# Mutating a nanobody against an archaeal HTH protein

The target is an HTH cro/C1-type domain-containing protein from Archaea.

Target sequence: MSASNSEDATTLIRRSLERELGLLEMKKRLTQEQIKEFERQYGMDSTEFIKRFEAGKLGDSQDCFEWWGLLRGLGAIEKEIKKARAVLFS

Starting nanobody, numbered sequentially rather than by an antibody scheme: QVQLQESGGGLVQAGGSLRLSCAASGRTDDDLIMGWFRKAPGKEREFVAAISFADGSIYYADSVKGRFAFSRDNAKNTVYLQMNSLKPEDTAVYYCVAIRFEPRSPLSLKRDTYWGQGTQVTVSS

Predicted structure:
């Protein structure tokens, strides 16, 4: 029991990180849902969209910039999830 | 809640250079994505370049690749568009745009898009 305070602090820190991971996972899912709606609306998967957008072929609509922003934002969320998992399982 | 302030437009001869600036203030964090669009008379608004603050990725439209350089001041939420080898077809109003994401707020899916008021770039032959 002499390690109880150290384990309690470690447990608290781990639970906080698990909560943060859960929030990131939820945001990832919701971001993916918004991306899917753009894919349905424009009849194009995001891989093809990003090739055309970055090549300048999709033009200037606010929807296109927002869709691109969602894809970059999804990438950022995934990097944060990877970092959190590395701490939890290392 | 993000304010954008553009500067650096003007009149320049073909082959010349200009540097545009856009400062973002307000609630800015690592999720900010900034970019430039341009609108020429009689044309639709066109994507020019964008940067993600999350990872520093920079993307250019093919029409400006190799001539324009997009950069960020790492200490500030300020981006620059260095425009070299300017052509008459680069004449347009250039708009700074920002998208702010809130990755730690799962109850809000809002992504707020902010536009600057535009800065005129005119390239004479």
């Amino acid at each position: 029991m002499s390690a109880s305070n150290s384990e309690d602090a470690t447990t608290l820190i781990r639970r906080s990180l698990e909560r943060e991971l859960g929030l990131l996972e939820m945001k990832k899912r919701l971001t993916q849902e918004q991306i899917k709606e753009f894919e349905r609306q424009y009849g194009m998967d995001s891989t093809e969209f990003i090739k055309r957008f970055e090549a300048g072929k999709l033009g200037d609509s606010q929807d296109c910039f927002e869709w691109w922003g969602l894809l970059r934002g999804l990438g950022a969320i995934e990097k944060e999830i990877k970092k959190a998992r590395a701490v939890l399982f290392s | 809640q993000v304010q954008l302030q553009e500067s650096g437009g003007g009149l320049v001869q073909a082959g010349g250079s200009l540097r545009l600036s856009c400062a973002a203030s307000g609630r800015t964090d690592d999720d900010l994505i900034m970019g430039w669009f341009r609108k020429a008379p009689g044309k639709e608004r066109e994507f020019v370049a964008a940067i993600s603050f999350a990872d520093g990725s920079i993307y250019y439209a093919d029409s400006v690749k190799g001539r324009f350089a997009f950069s960020r001041d790492n200490a500030k939420n300020t981006v620059y568009l260095q425009m070299n080898s300017l052509k008459p077809e680069d004449t347009a109003v250039y708009y700074c745009v920002a998208i702010r994401f809130e990755p730690r707020s799962p109850l809000s899916l809002k992504r707020d898009t902010y536009w600057g008021q535009g800065t005129q770039v005119t390239v004479s032959s």

All structures and binding outcomes here are computed predictions, not measurements.

## 1. D55N + R104S

This mutant removes a negative charge from the binder's CDR2 loop and a positive one from CDR3. The starting sequence, our first template, has no reliable placement on the target, so the old contacts are unknown.

The mutant comes out behind in the prediction. It cannot be placed either, leaving no structural explanation.

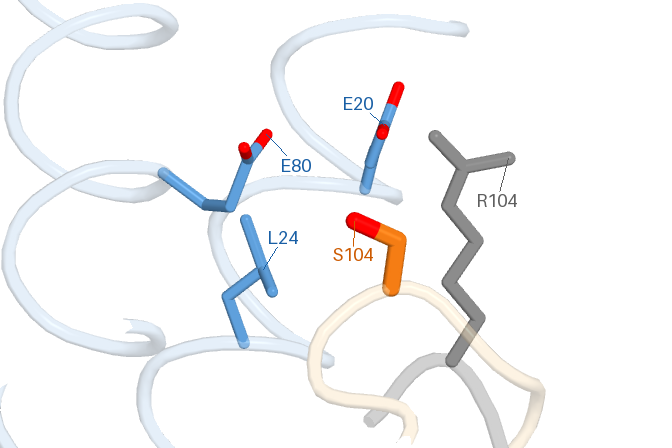
R104S near target E20, L24 and E80, with the old side chain gray, the new one orange and target residues blue. Dashes in these pictures mark polar contacts in a single prediction; only those that persist from model to model count as bonds in the text.

## 2. I33K + D55S

Again from the starting sequence, a hydrophobic CDR1 isoleucine becomes lysine and D55 becomes serine.

The predicted effect is negative. With the binding mode still unresolved, there are no contacts to say why.

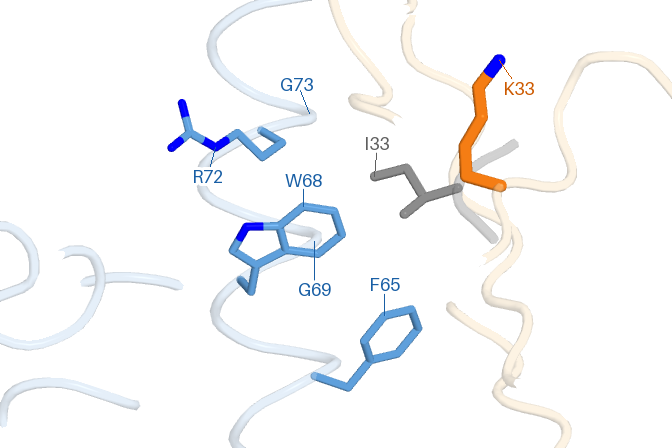
I33K with target F65, W68, G69, R72 and G73.

## 3. D29S + I99S

Serines replace a CDR1 aspartate and a CDR3 isoleucine, neither with known contacts.

By the model, this mutant is far more likely to bind, and it becomes the template. A well-defined complex appears, with binder S99 against target F65 and no lasting contact for binder S29. A smaller residue at 99 may let the target helix settle closer, though the two mutations cannot be separated.

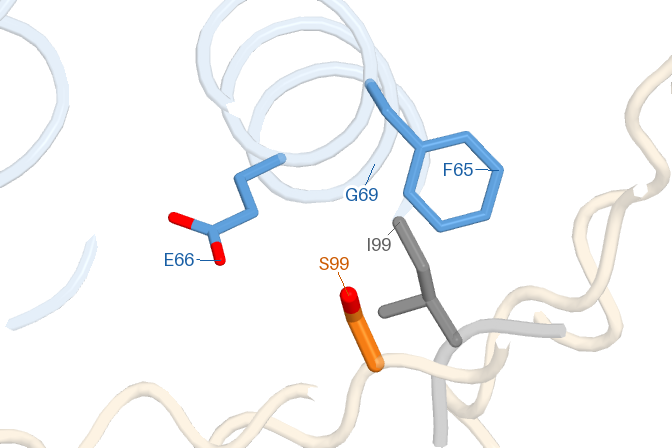
I99S with target F65, E66 and G69.

## 4. I33A + A54L + F101V

In the template, I33 lies against target F65, W68 and G69, and A54 grazes target R72, G73 and A76. Binder F101 covers target E66, G69 and L70, with a backbone hydrogen bond to K27.

The prediction puts this mutant far behind, and the defined complex disappears. Glycine leaves a hollow on a helix surface, and shrinking the two side chains around target G69 plausibly leaves it unfilled. Binder L54 may also crowd the helix.

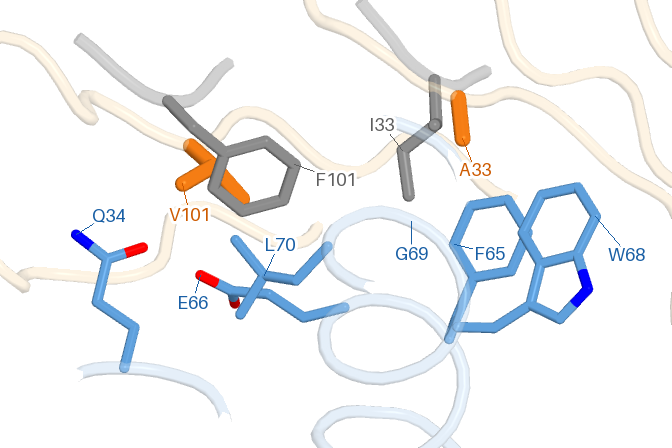
F101V and I33A with target Q34, F65, E66, W68, G69 and L70.

## 5. S99N + L109F

Two CDR3 residues grow: S99, which touches target F65, and L109, which rests on target L30 and Q34.

The predicted effect is strongly negative, and the model can no longer place the binder. One or both sites may lack room for a larger side chain.

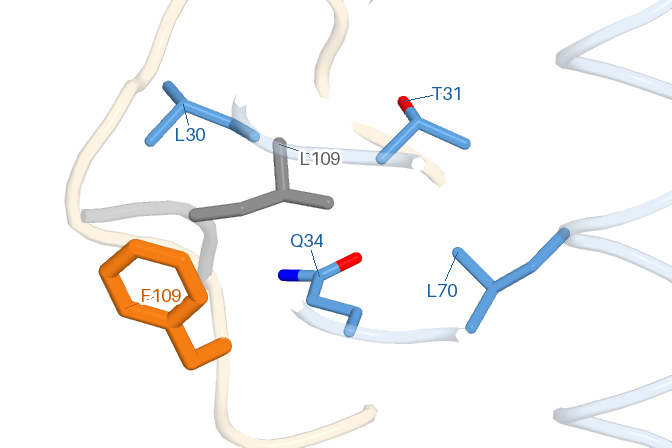
L109F with target L30, T31, Q34 and L70.

## 6. D31L + P103I + R104N

Binder D31 forms a salt bridge with target K27, and binder P103 sits against target M26, K27 and L30. R104 has no regular partner.

This mutant comes out ahead in the prediction and becomes the template. Binder I103 meets target K27 and L30, while L31 and N104 make no persistent contact. Binder L32 reaches target G69 and binder F47 gains a backbone hydrogen bond to target D60, though S99 and F101 lose some packing. Isoleucine may suit the greasy surface of leucine and lysine's stem, but its contribution isn't isolated. The salt bridge appears dispensable.

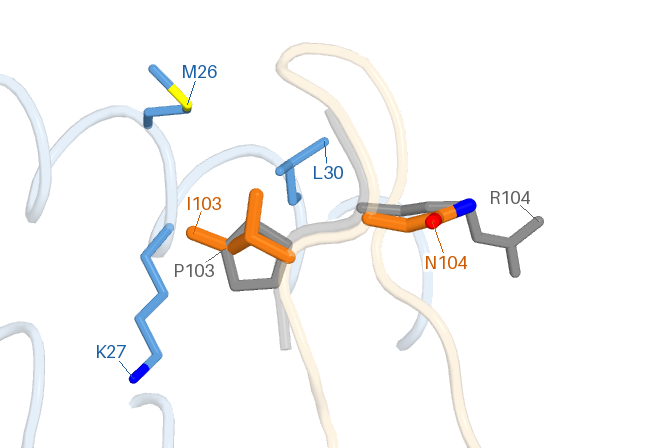
P103I and R104N with target M26, K27 and L30.

## 7. S57N + T113P

Binder S57 touches target W68 and hydrogen-bonds to R72. In CDR3, T113 touches target Q62 and hydrogen-bonds to E66.

The model rates this mutant far less likely to bind. The binder shifts, its N57 disengages, and P113 meets target Q62 and F65 without bonding to E66. Proline has neither a hydroxyl nor a backbone NH, and may also distort the loop.

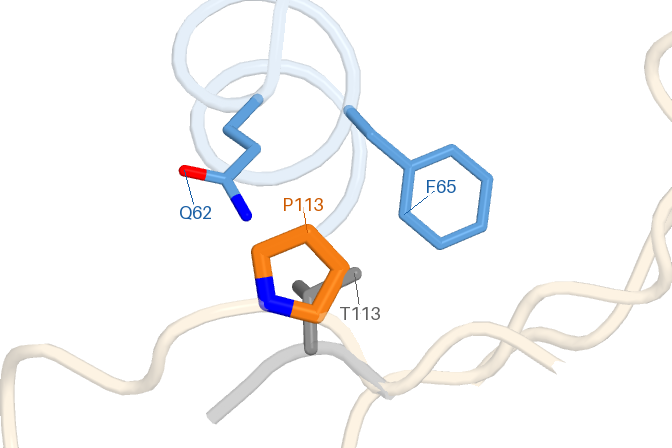
T113P with target Q62 and F65, the old binder laid onto the new pose.

## 8. S105K + L109I

Both mutations are in CDR3, where S105 brushes target L30 and L109 leans on target L30 and Q34.

Here the predicted effect is negative. K105 finds no stable partner, while I109 keeps both of leucine's. The contacts explain little, although an added positive charge may be unwelcome near target K27 and R29.

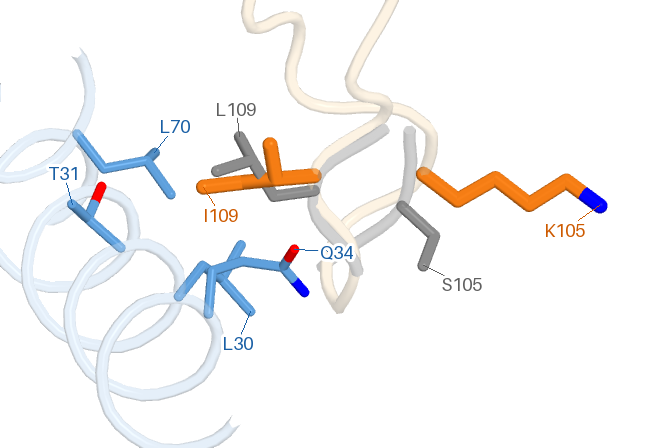
L109I and S105K with target L30, T31, Q34 and L70.

## 9. M34P + D55G + S108R

Binder M34 and S108 only skim target F65 and L30, respectively. Binder D55 makes a salt bridge with target R72.

The mutant falls far behind in the prediction, with no dependable binding mode. Proline could disrupt the strand beside binder I33, glycine gives up a charge pair, and arginine adds bulk. Any of these might be responsible.

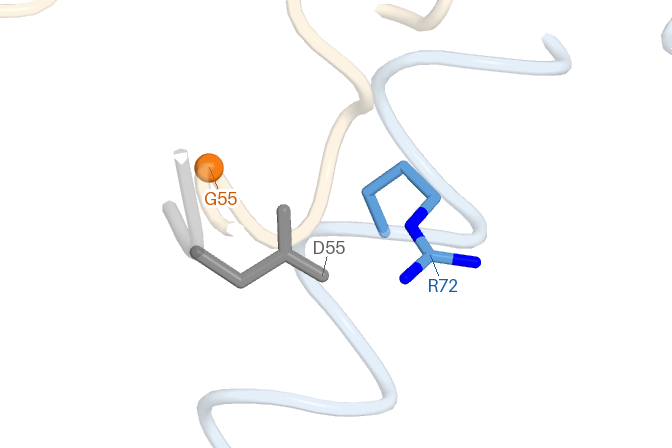
D55G with target R72, the mutant laid onto the earlier design's pose.

## 10. Y59H + T113L

In CDR2, Y59 lies against target E54 and W68 and hydrogen-bonds to E54. T113 supplies its hydrogen bond to target E66.

Binding becomes far less likely, by the model. Binder H59 preserves tyrosine's contacts, while L113 touches target Q62, F65 and E66 without the hydrogen bond. Binder D55 and S57 also lose packing. A greasy side chain against a carboxylate is a plausible cost, though histidine may contribute.

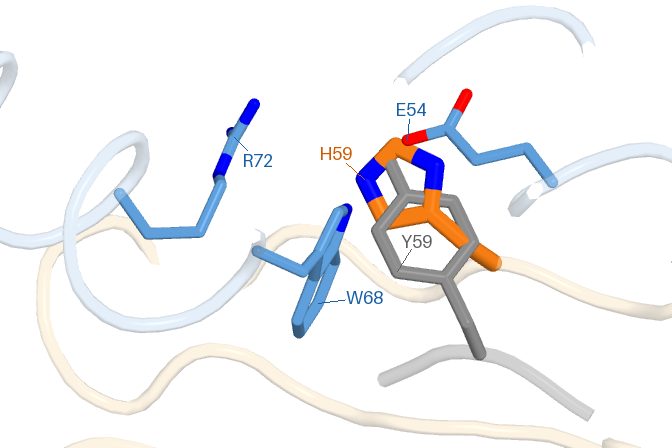
Y59H with target E54, W68 and R72.

## 11. L107I + R111H + T113M

Binder L107 grazes target L30 and E33. R111 hydrogen-bonds to target Q34, touches F38 and forms a salt bridge with E66, which is also T113's partner.

The predicted effect is large and negative. In a shifted complex, I107 sits free, H111 bonds to the backbone of target E66 and touches L70, and M113 meets target F65 and E66. The E66 carboxylate has lost both polar partners, a likely reason for the drop.

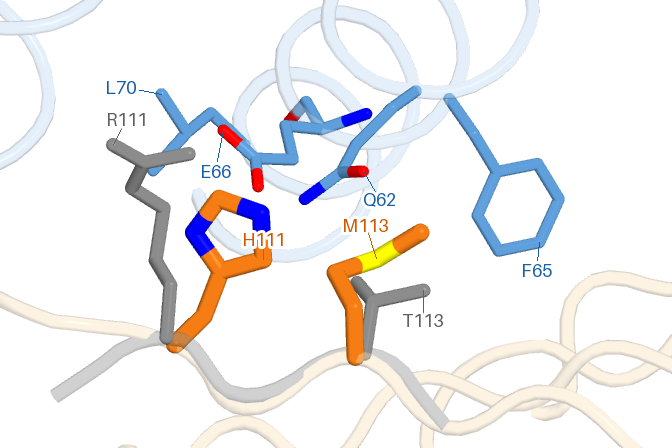
R111H and T113M with target Q62, F65, E66 and L70, the old binder laid onto the new pose.

## 12. P106I + T113N

Binder P106 rests on target M26, and T113 on target Q62 and E66.

This pair lands far behind in the prediction. I106 loses hold of the target, and N113 only skims threonine's partners. Polarity alone may be insufficient at 113, or proline's rigidity may be needed to shape CDR3.

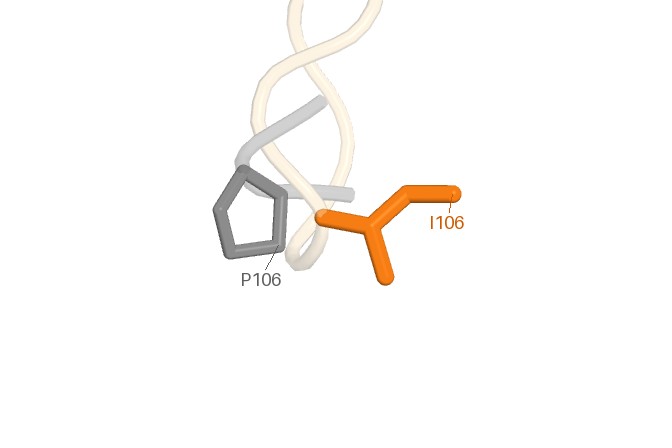
P106I, the old binder laid onto the new pose, with no target residue close enough to draw.

## 13. P106Y + T113F

Aromatic rings now replace the same proline, beside target M26, and the same threonine, bonded to target E66.

The model finds binding much less likely. Y106 makes no sustained contact, and F113 presses on target Q62, F65 and E66 with no hydrogen bond. Binder R111 and W115 lose their hydrogen bonds to target Q34 and Q62, suggesting that the bulk disturbs neighboring polar contacts.

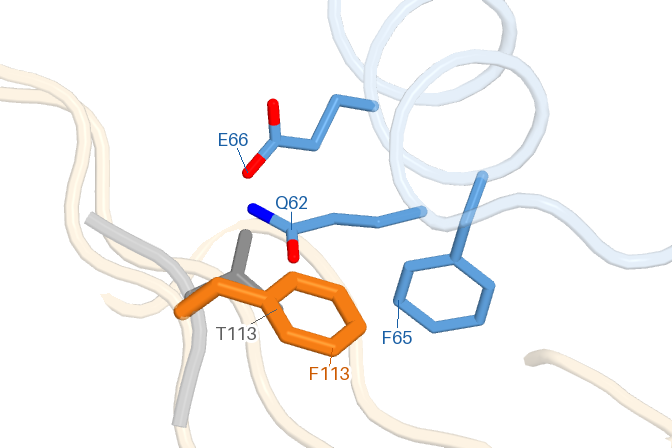
T113F with target Q62, F65 and E66.

## 14. Y59V + S99K + T113K

Binder Y59 and T113 hydrogen-bond to target E54 and E66, respectively, while S99 lightly touches target F65 and E66.

The mutant comes out behind in the prediction, despite a new salt bridge from K99 to target E66. Binder V59 still meets target E54 and W68, and K113 lies on target F65, but both hydrogen bonds are gone. The new charge pair apparently cannot cover the losses.

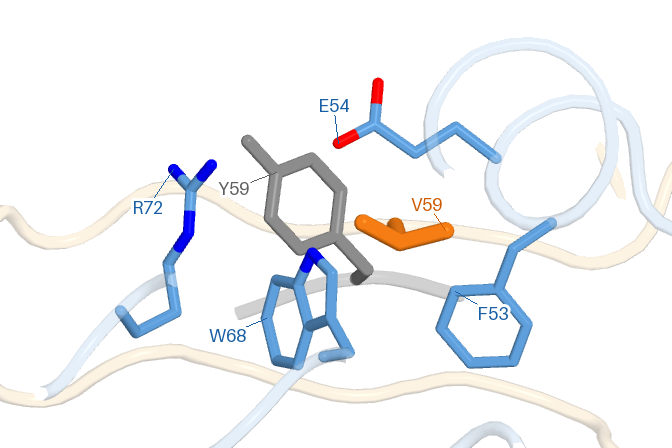
Y59V with target F53, E54, W68 and R72.

## 15. F101L + T113S

Two binder side chains shrink: F101, which covers target E66 and L70, and T113, which contacts target Q62 and E66.

The predicted effect is negative. S113 hydrogen-bonds to both of those partners, but L101 retains only target L70, and binder I103 slips off target L30. Since the hydroxyl survives, the missing ring is a reasonable suspect, although threonine's methyl may matter too.

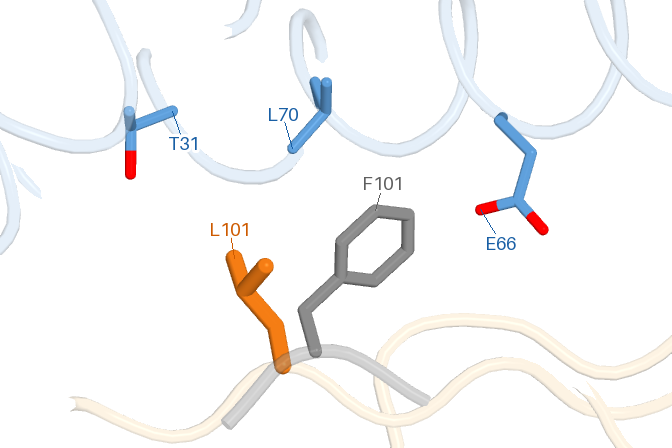
F101L with target T31, E66 and L70.

## 16. I33M + S57N

Binder I33 nestles among target F65, W68 and G69, while binder S57 contacts target W68 and R72.

By the model, this mutant is less likely to bind. Methionine keeps isoleucine's partners, and asparagine again disengages. A flexible chain may fill the hollow less snugly than a branched one, but the contacts don't establish which mutation costs more.

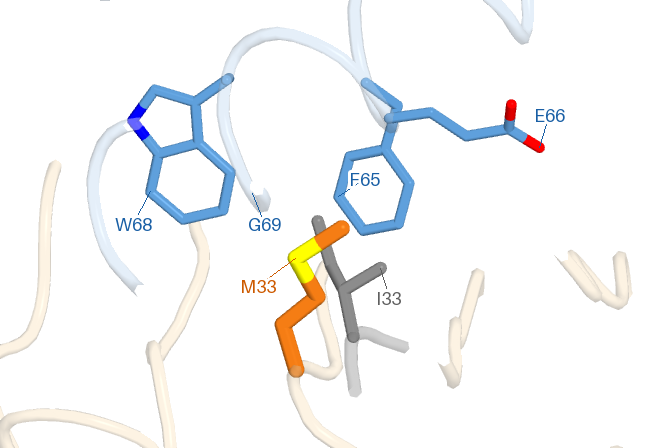
I33M with target F65, E66, W68 and G69.

## 17. A54S + L109I

Binder A54 sits at the edge of target R72, G73 and A76, and L109 contacts target L30 and Q34.

The prediction is essentially unchanged, so the template stays. Binder S54 remains peripheral, and I109 keeps target L30 while F101 picks up target T31 and Q34 in place of E66. L109I looks tolerable here, which hints that S105K was the liability in mutant 8.

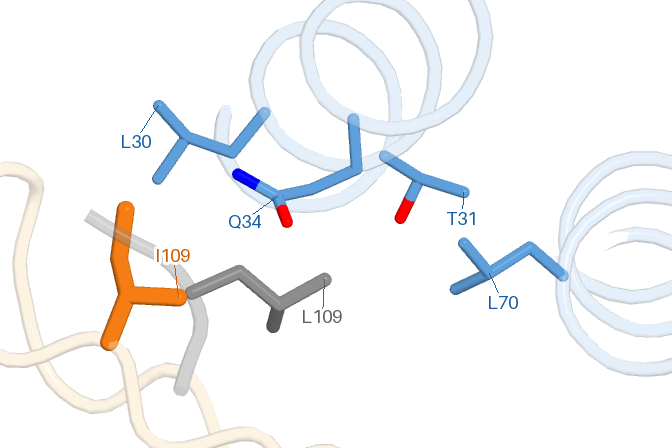
L109I with target L30, T31, Q34 and L70.

## 18. S52Q + S57K

Both CDR2 serines touch target W68. S52 also lies against target R72, to which S57 hydrogen-bonds.

The predicted effect is positive, making this the new template. Binder Q52 lies along target R72 and hydrogen-bonds to its backbone, while binder K57 has no stable contact. Binder F37, F47 and Y59 gain packing on target F53, E54 and R72, respectively, although other contacts go, including F47's bond to target D60. Glutamine's reach may explain the gain, but it isn't tested alone. The contacts of S57 evidently aren't essential.

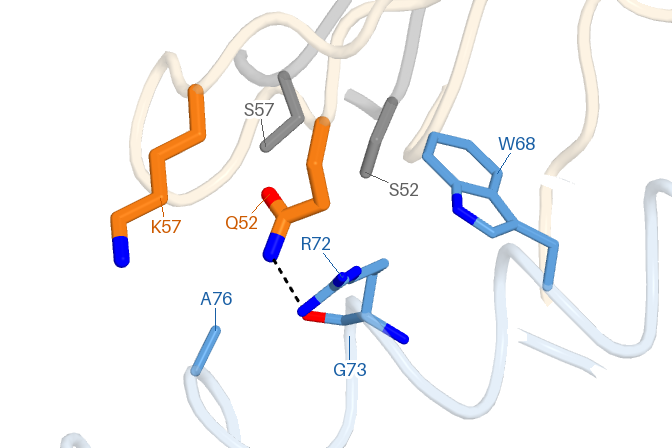
S52Q and S57K with target W68, R72, G73 and A76.

## 19. F101M + P106R

Binder F101 now covers target E66, G69 and L70, and P106 rests on target M26. They make backbone hydrogen bonds to target K27 and R29, respectively.

This mutant comes out far behind in the prediction. M101 holds only target L70, and R106 makes no lasting contact. As with earlier substitutions here, the likely losses are a broad aromatic face and a rigid turn.

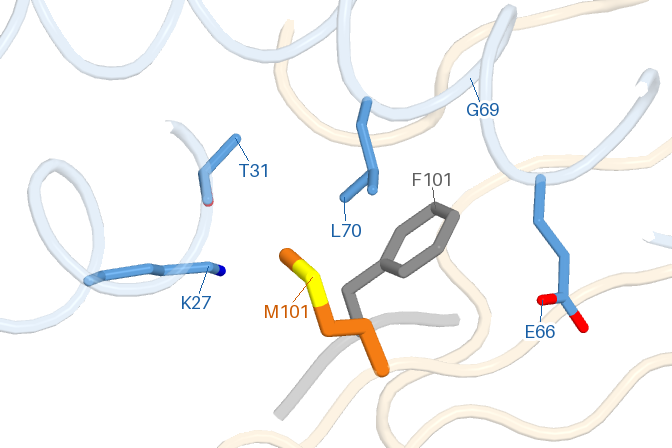
F101M with target K27, T31, E66, G69 and L70.

## What this target wants from a binder

The best design is mutant 18, predicted to be far more likely to bind than the start. It carries D29S + D31L + S52Q + S57K + I99S + P103I + R104N.

Final sequence: QVQLQESGGGLVQAGGSLRLSCAASGRTSDLLIMGWFRKAPGKEREFVAAIQFADGKIYYADSVKGRFAFSRDNAKNTVYLQMNSLKPEDTAVYYCVASRFEINSPLSLKRDTYWGQGTQVTVSS

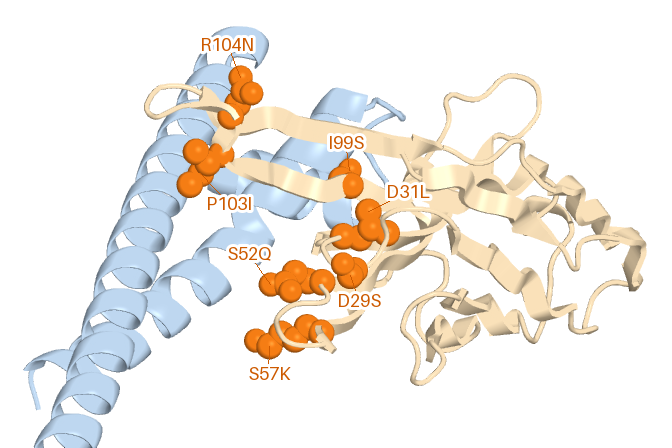
The final complex, with the target pale blue, the binder pale orange and side chains that differ from the start as orange spheres.

Every mutant combined several changes, so preferences at single positions are inferences. The predictions favor close hydrophobic cover of the target helix bearing F65, W68, G69 and L70. The binder provides it with isoleucine at 33 and phenylalanine at 101, alongside a small serine at 99. Its F37, F47 and Y59 extend that cover to target F53 and E54.

Against target M26, K27 and L30, the predictions favor a nonpolar CDR3 surface: isoleucine at 103, proline at 106, and leucine or isoleucine at 109. The preferred polar anchors are binder R111 and T113, for a salt bridge and a hydrogen bond to target E66, and binder Q52, long enough to reach the backbone of target R72.

The changes to avoid, by the model, are replacing the binder's I33, F101 or P106, enlarging its S99, and stripping target E66 of its polar partners. Every mutant that altered T113 fell behind in the prediction, so a compact, branched side chain with a hydroxyl is the favored choice there.